# Reshaping a minibinder for a Nitrospira DUF4398 domain

An arginine set among leucines marks this site on the DUF4398 domain-containing protein from Nitrospira sp., placing a positive charge beside a greasy stretch of helix. A 92-residue minibinder faces the site with its third and fourth helices.

Target sequence: MTEVRHVLESANLTIEAAKQGGAMSFAPDLLGLAENELLTGEKEFQVQQGKVFWGQDFSLALRLGNLAQLDAEKALSLTNGPVPSPSNLPPSQHQSLLPETHR

Starting design: LRHLLRRIRRIVRGAIHGSKRAIQNAFREILRALREEKERQRGNPRAVYKIEVLQMSAERLLKFVDEAEEDDKEALQRILAQALSSATKLLN

Every structure and binding verdict here comes from computation, not experiment. Each mutant changes the binder and is compared with the current lead, initially the starting design.

## K50E

Problem: The binder's Lys50 rests against the target's Asp29. What happens if its charge is reversed?

Solution: The change is predicted to diminish binding. No reliable bound structure emerges, plausibly because glutamate and aspartate repel each other.

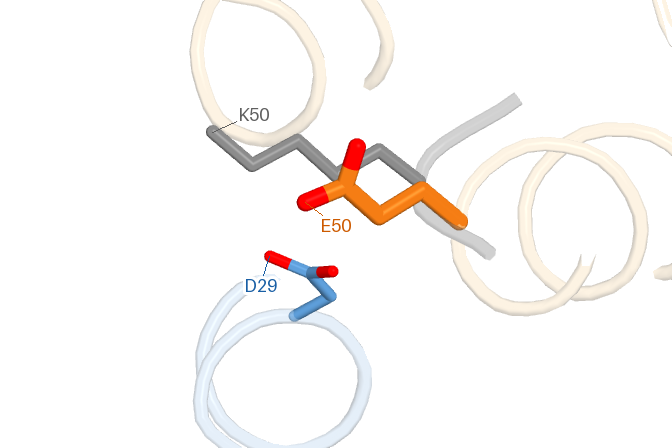
K50E near Asp29, with the old side chain in gray, the new one in orange and target residues in blue. Dashes in these pictures mark polar contacts in a single prediction; the discussion ignores those that don't recur across predictions.

## Q82K

Problem: Gln82, on the binder's fourth helix, touches the target's Thr40 and hydrogen bonds to it. Can lysine do this job?

Solution: The mutant comes out behind in the prediction, with its placement uncertain. Glutamine's amide both donates and accepts hydrogen bonds, whereas lysine only donates and adds a charge, which may suit this spot poorly.

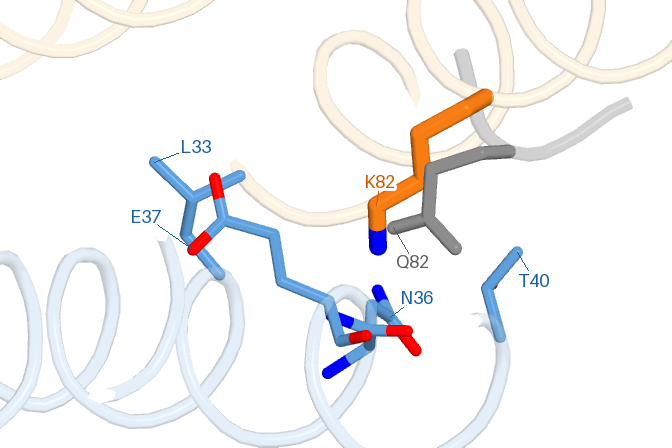
Q82K with the target's Leu33, Asn36, Glu37 and Thr40.

## E67Q

Problem: The binder's Glu67 forms a salt bridge with the target's Arg63. How does a neutral side chain of similar shape fare?

Solution: Glutamine is predicted to diminish binding. The complex cannot be modelled with confidence, and losing the charge that pairs with Arg63 is the likely cause.

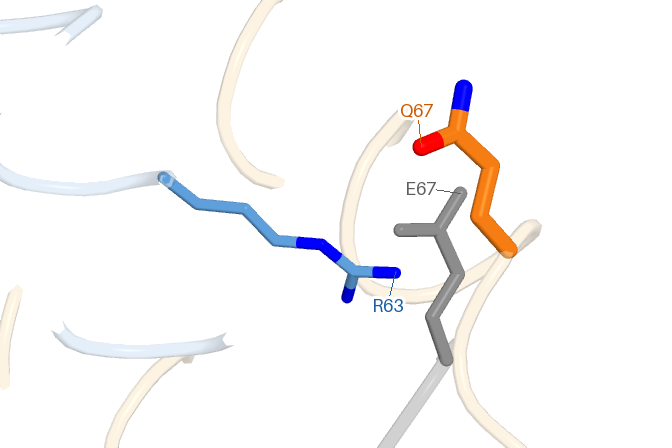
E67Q beside the target's Arg63.

## L90G

Problem: Near the binder's C-terminus, Leu90 leans on the target's Asp29. What does removing its side chain do?

Solution: In the prediction, L90G comes out behind and finds no dependable docking position. Glycine offers little contact surface and tends to loosen helices, and either could matter.

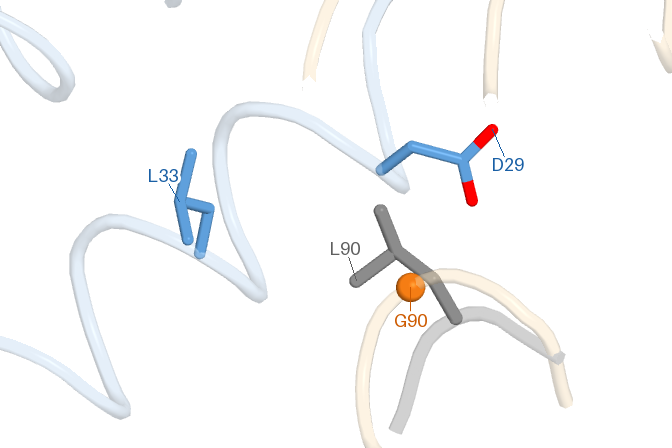
L90G with the target's Asp29 and Leu33.

## I79M

Problem: The binder's Ile79 makes a hydrophobic contact with the target's Leu60. How does methionine, also nonpolar, compare?

Solution: It comes out behind in the prediction, leaving the binding arrangement unclear. The branched, stiffer isoleucine may fit Leu60 more snugly than a flexible chain does.

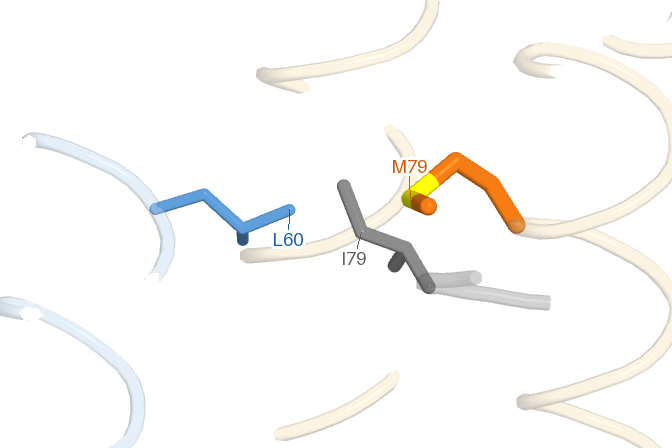
I79M next to the target's Leu60.

## F64L

Problem: Phe64, on the binder's third helix, lies against the target's Arg63, Leu64 and Leu67. What if leucine replaces the ring?

Solution: The change is predicted to boost binding greatly, and this mutant becomes the current lead. The new leucine keeps only the Arg63 contact, while elsewhere the binder's Lys50 gains a salt bridge to the target's Asp29. A smaller side chain may let the helices settle more comfortably, so touching more residues need not mean fitting better.

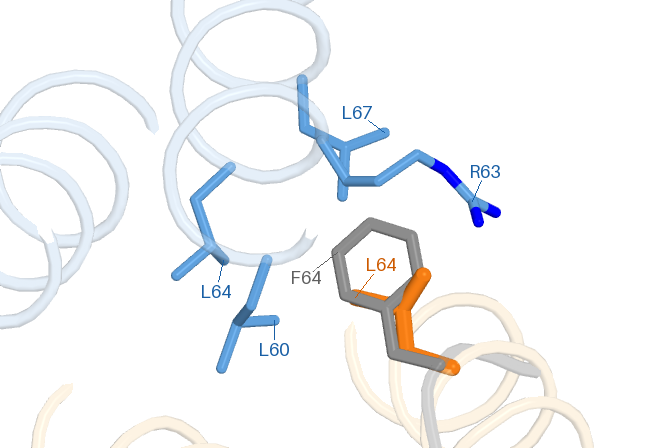
F64L among the target's Leu60, Arg63, Leu64 and Leu67.

## L64Y

Problem: The binder's Leu64 now sits against the target's Arg63. How does tyrosine, a ring bearing a hydroxyl, do here?

Solution: This mutant comes out far behind in the prediction and yields no trustworthy complex. Leucine has outperformed both phenylalanine and tyrosine, suggesting that aromatic bulk crowds this position.

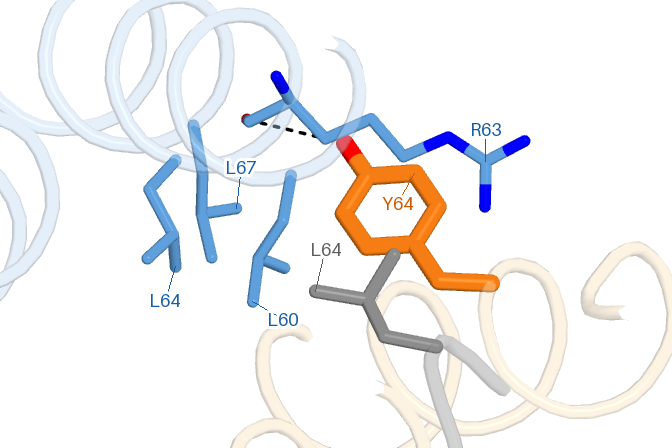
L64Y with the target's Leu60, Arg63, Leu64 and Leu67.

## E74W

Problem: The binder's Glu74 only grazes the target's Val47 and Lys51. What does a large tryptophan do at this edge?

Solution: It is predicted to diminish binding sharply. Trp74 makes no lasting contact with the target, and the binder's Arg78 no longer nestles against the target's Glu44. Glutamate may help through attraction to Lys51, though such faint contacts hardly explain the size of the loss.

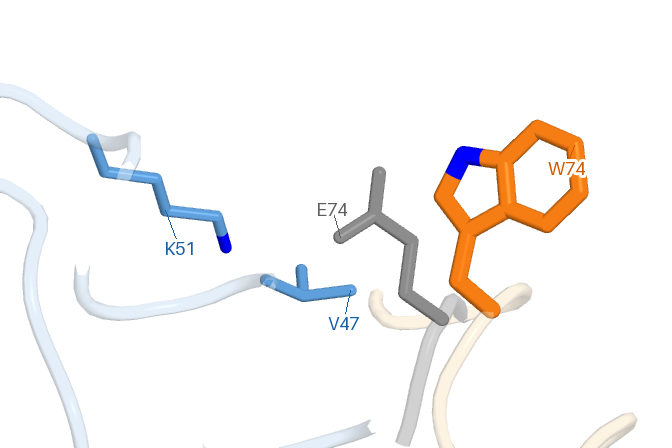
E74W near the target's Val47 and Lys51.

## R60K

Problem: The binder's Arg60 lies along the target's Leu67 and forms a salt bridge with Asp71. Is lysine interchangeable with it?

Solution: Despite keeping the charge, R60K comes out far behind in the prediction, without a credible bound structure. Arginine's longer reach and broad, flat guanidinium group probably matter here.

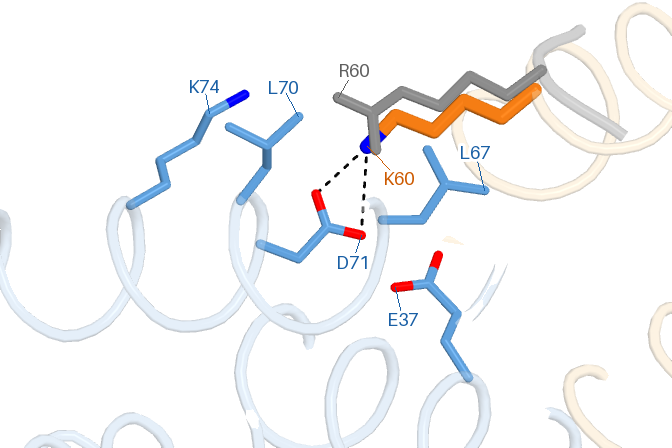
R60K with the target's Glu37, Leu67, Leu70, Asp71 and Lys74.

## S57Y

Problem: The binder's small Ser57 touches the target's Leu33. What follows from putting tyrosine there?

Solution: The swap is predicted to diminish binding severely, and the binder's position becomes uncertain. Serine probably occupies a narrow gap between helices that cannot hold a ring.

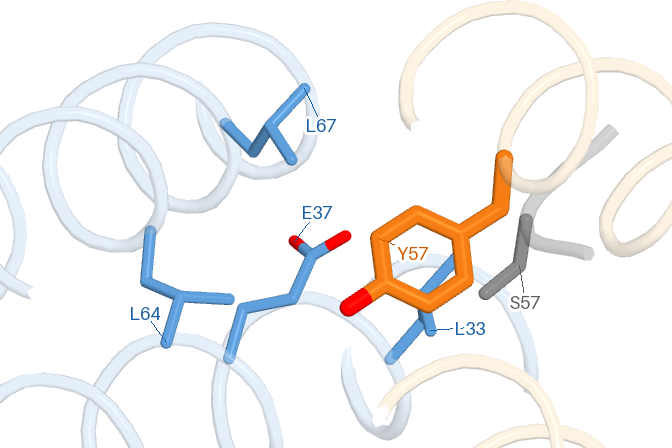
S57Y with the target's Leu33, Glu37, Leu64 and Leu67.

## R60Y

Problem: The binder's Arg60 combines contact with the target's Leu67 and a salt bridge to Asp71. How does tyrosine compare?

Solution: The prediction puts this mutant far behind, with no convincing way to dock. Tyrosine cannot form the salt bridge. Since lysine also fares badly, the site seems to need arginine's charge and shape together.

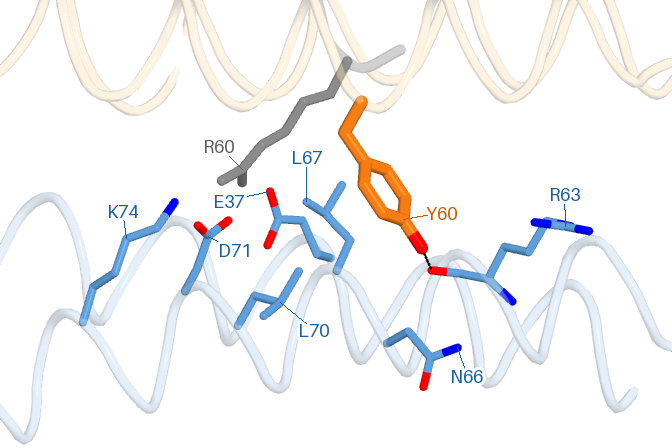
R60Y with nearby target residues, including Glu37, Leu67 and Asp71.

## Q82W

Problem: In the current lead, Gln82 touches the target's Asn36, Glu37 and Thr40, hydrogen bonding to the last. What does tryptophan make of these surroundings?

Solution: Q82W is predicted to diminish binding heavily, and no reliable complex results. The rigid ring may be too bulky for this polar spot. As with lysine, the amide that pairs with Thr40 is gone.

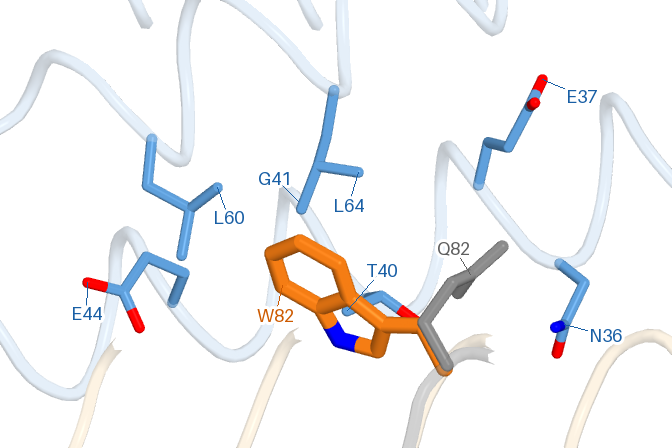
Q82W laid onto the earlier design's pose, with target residues including Asn36, Glu37 and Thr40.

## A75K

Problem: Ala75, on the binder's fourth helix, just brushes the target's Leu60. What happens with a long, positive lysine?

Solution: The mutant comes out ahead in the prediction and takes over as the current lead, carrying F64L + A75K. Lys75 forms a salt bridge with the target's Asp57, hydrogen bonds to Ser59 and lies against Leu60. Both parts of lysine appear useful: the carbon chain covers a greasy neighbor while the charged tip reaches polar partners.

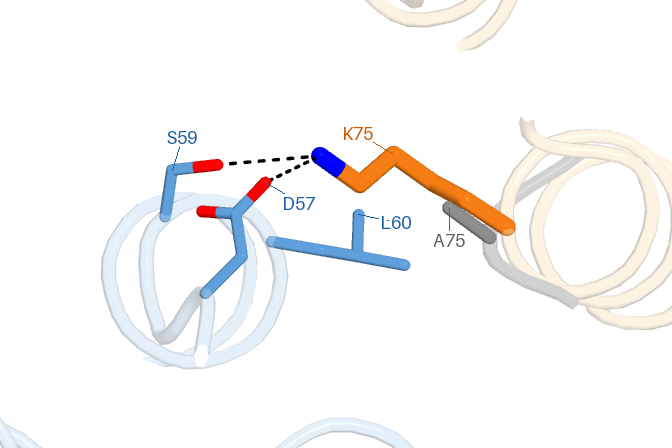
A75K with the target's Asp57, Ser59 and Leu60.

## E67D

Problem: The binder's Glu67 still pairs with the target's Arg63. Does it matter if the acid is one carbon shorter?

Solution: Aspartate is predicted to diminish binding. The salt bridge survives, but the binder's Gln82 loses a hydrogen bond to the target's Asn36, perhaps because the shorter reach shifts the binder. Taken with E67Q, this suggests that both charge and length count.

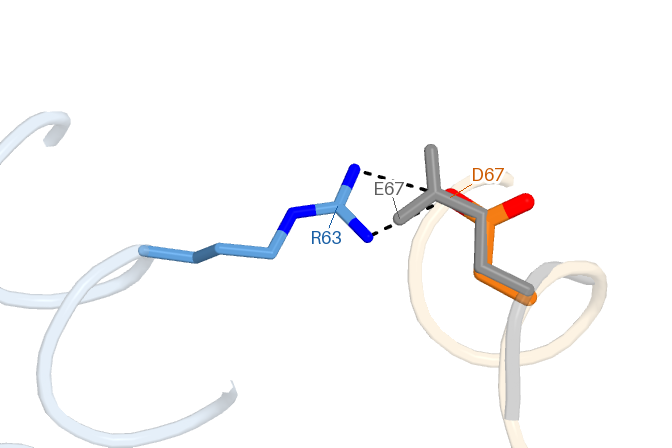
E67D beside the target's Arg63.

## R78V

Problem: The binder's Arg78 contacts the target's Thr40 and Glu44, forming a salt bridge with the latter. How does a small, nonpolar valine fare?

Solution: R78V is predicted to boost binding and joins the current lead. Val78 gives up the arginine's contacts and settles against the target's Leu60, which the binder's Lys75 and Ile79 also touch. Covering that leucine may be worth more than a salt bridge that competes with water.

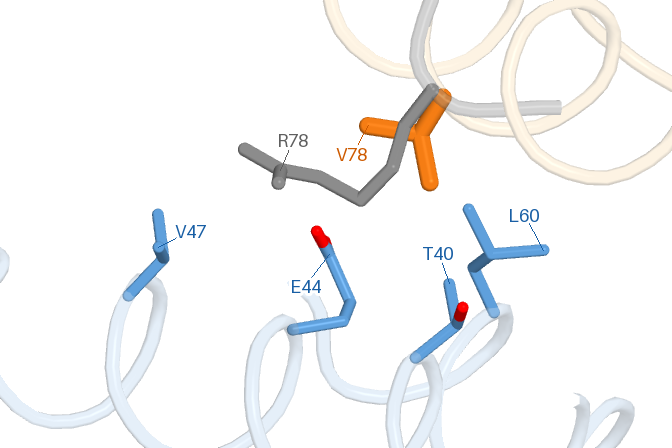
R78V with the target's Thr40, Glu44, Val47 and Leu60.

## S86K

Problem: The binder's Ser86 hydrogen bonds to the target's Asn36. What if lysine supplies the polar group instead?

Solution: This mutant comes out far behind in the prediction, and its bound arrangement is unresolved. The helices likely run too close here for lysine, whereas serine makes its hydrogen bond at short range.

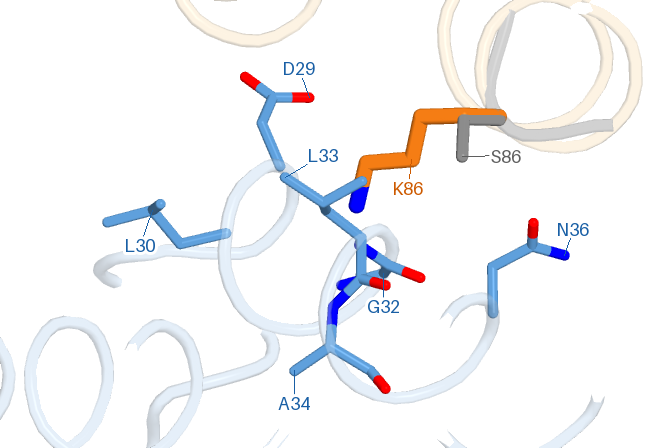
S86K laid onto the earlier design's pose, with target residues including Gly32, Leu33 and Asn36.

## S57L

Problem: The binder's Ser57 has a hydrophobic neighbor in the target's Leu33. What comes of pairing leucine with leucine?

Solution: The change is predicted to diminish binding steeply. Leu57 does touch Leu33, but the binder's Val53 loses its contact with that residue, and the binder's Lys89 loses a salt bridge to the target's Glu35. As with tyrosine, extra bulk seems to wedge the surfaces apart.

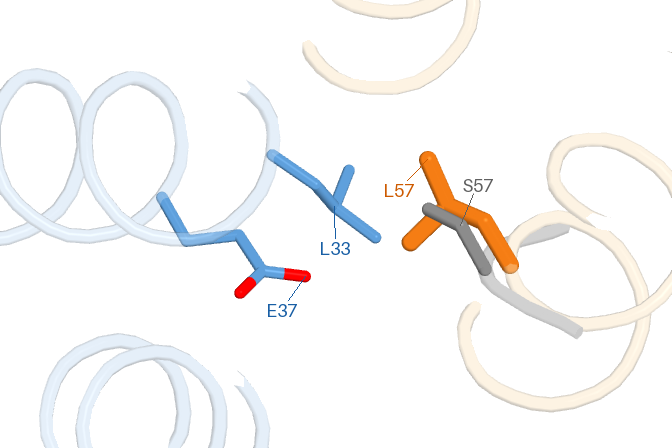
S57L with the target's Leu33 and Glu37.

## What this target wants from a binder

The best design overall carries F64L + A75K + R78V. It comes out far ahead of the starting design in the prediction, with a confidently modelled interface.

Final design: LRHLLRRIRRIVRGAIHGSKRAIQNAFREILRALREEKERQRGNPRAVYKIEVLQMSAERLLKLVDEAEEDDKEKLQVILAQALSSATKLLN

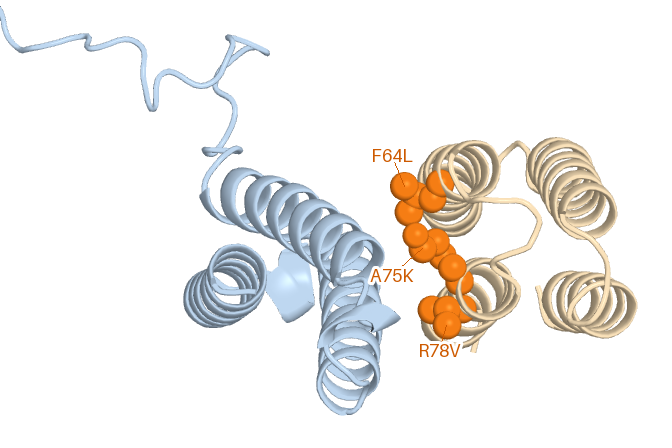
The final complex, with the target in pale blue, the binder in pale orange and side chains that differ from the start as orange spheres.

On the binder's third helix, the predictions favor Arg60, which forms salt bridges with the target's Glu37 and Asp71 while covering Leu67. The target's Arg63 is best met by a compact leucine at binder position 64 and a full-length glutamate at 67. The binder's Lys50 supplies a positive partner for the target's Asp29, and a small Ser57 sits with Val53 against the target's Leu33.

On the fourth helix, they favor surrounding the target's Leu60 with the binder's branched Val78 and Ile79 and the carbon chain of Lys75, whose tip reaches the target's Asp57 and Ser59. Neutral polar side chains suit the next stretch, with the binder's Gln82 bonding to the target's Thr40, and Ser85 and Ser86 to Asn36. At the edges, the binder's Glu74 and Lys89 pair with the target's Lys51 and Glu35 respectively, and its Leu90 rests on the target's Asp29.

The predictions argue against larger side chains at binder positions 57 and 86, aromatic rings at 60, 64, 74 and 82, an acid at 50 and glycine at 90. Even mild swaps, such as lysine for Arg60, aspartate for Glu67 or methionine for Ile79, are predicted to diminish binding, so shape and reach deserve as much attention as charge.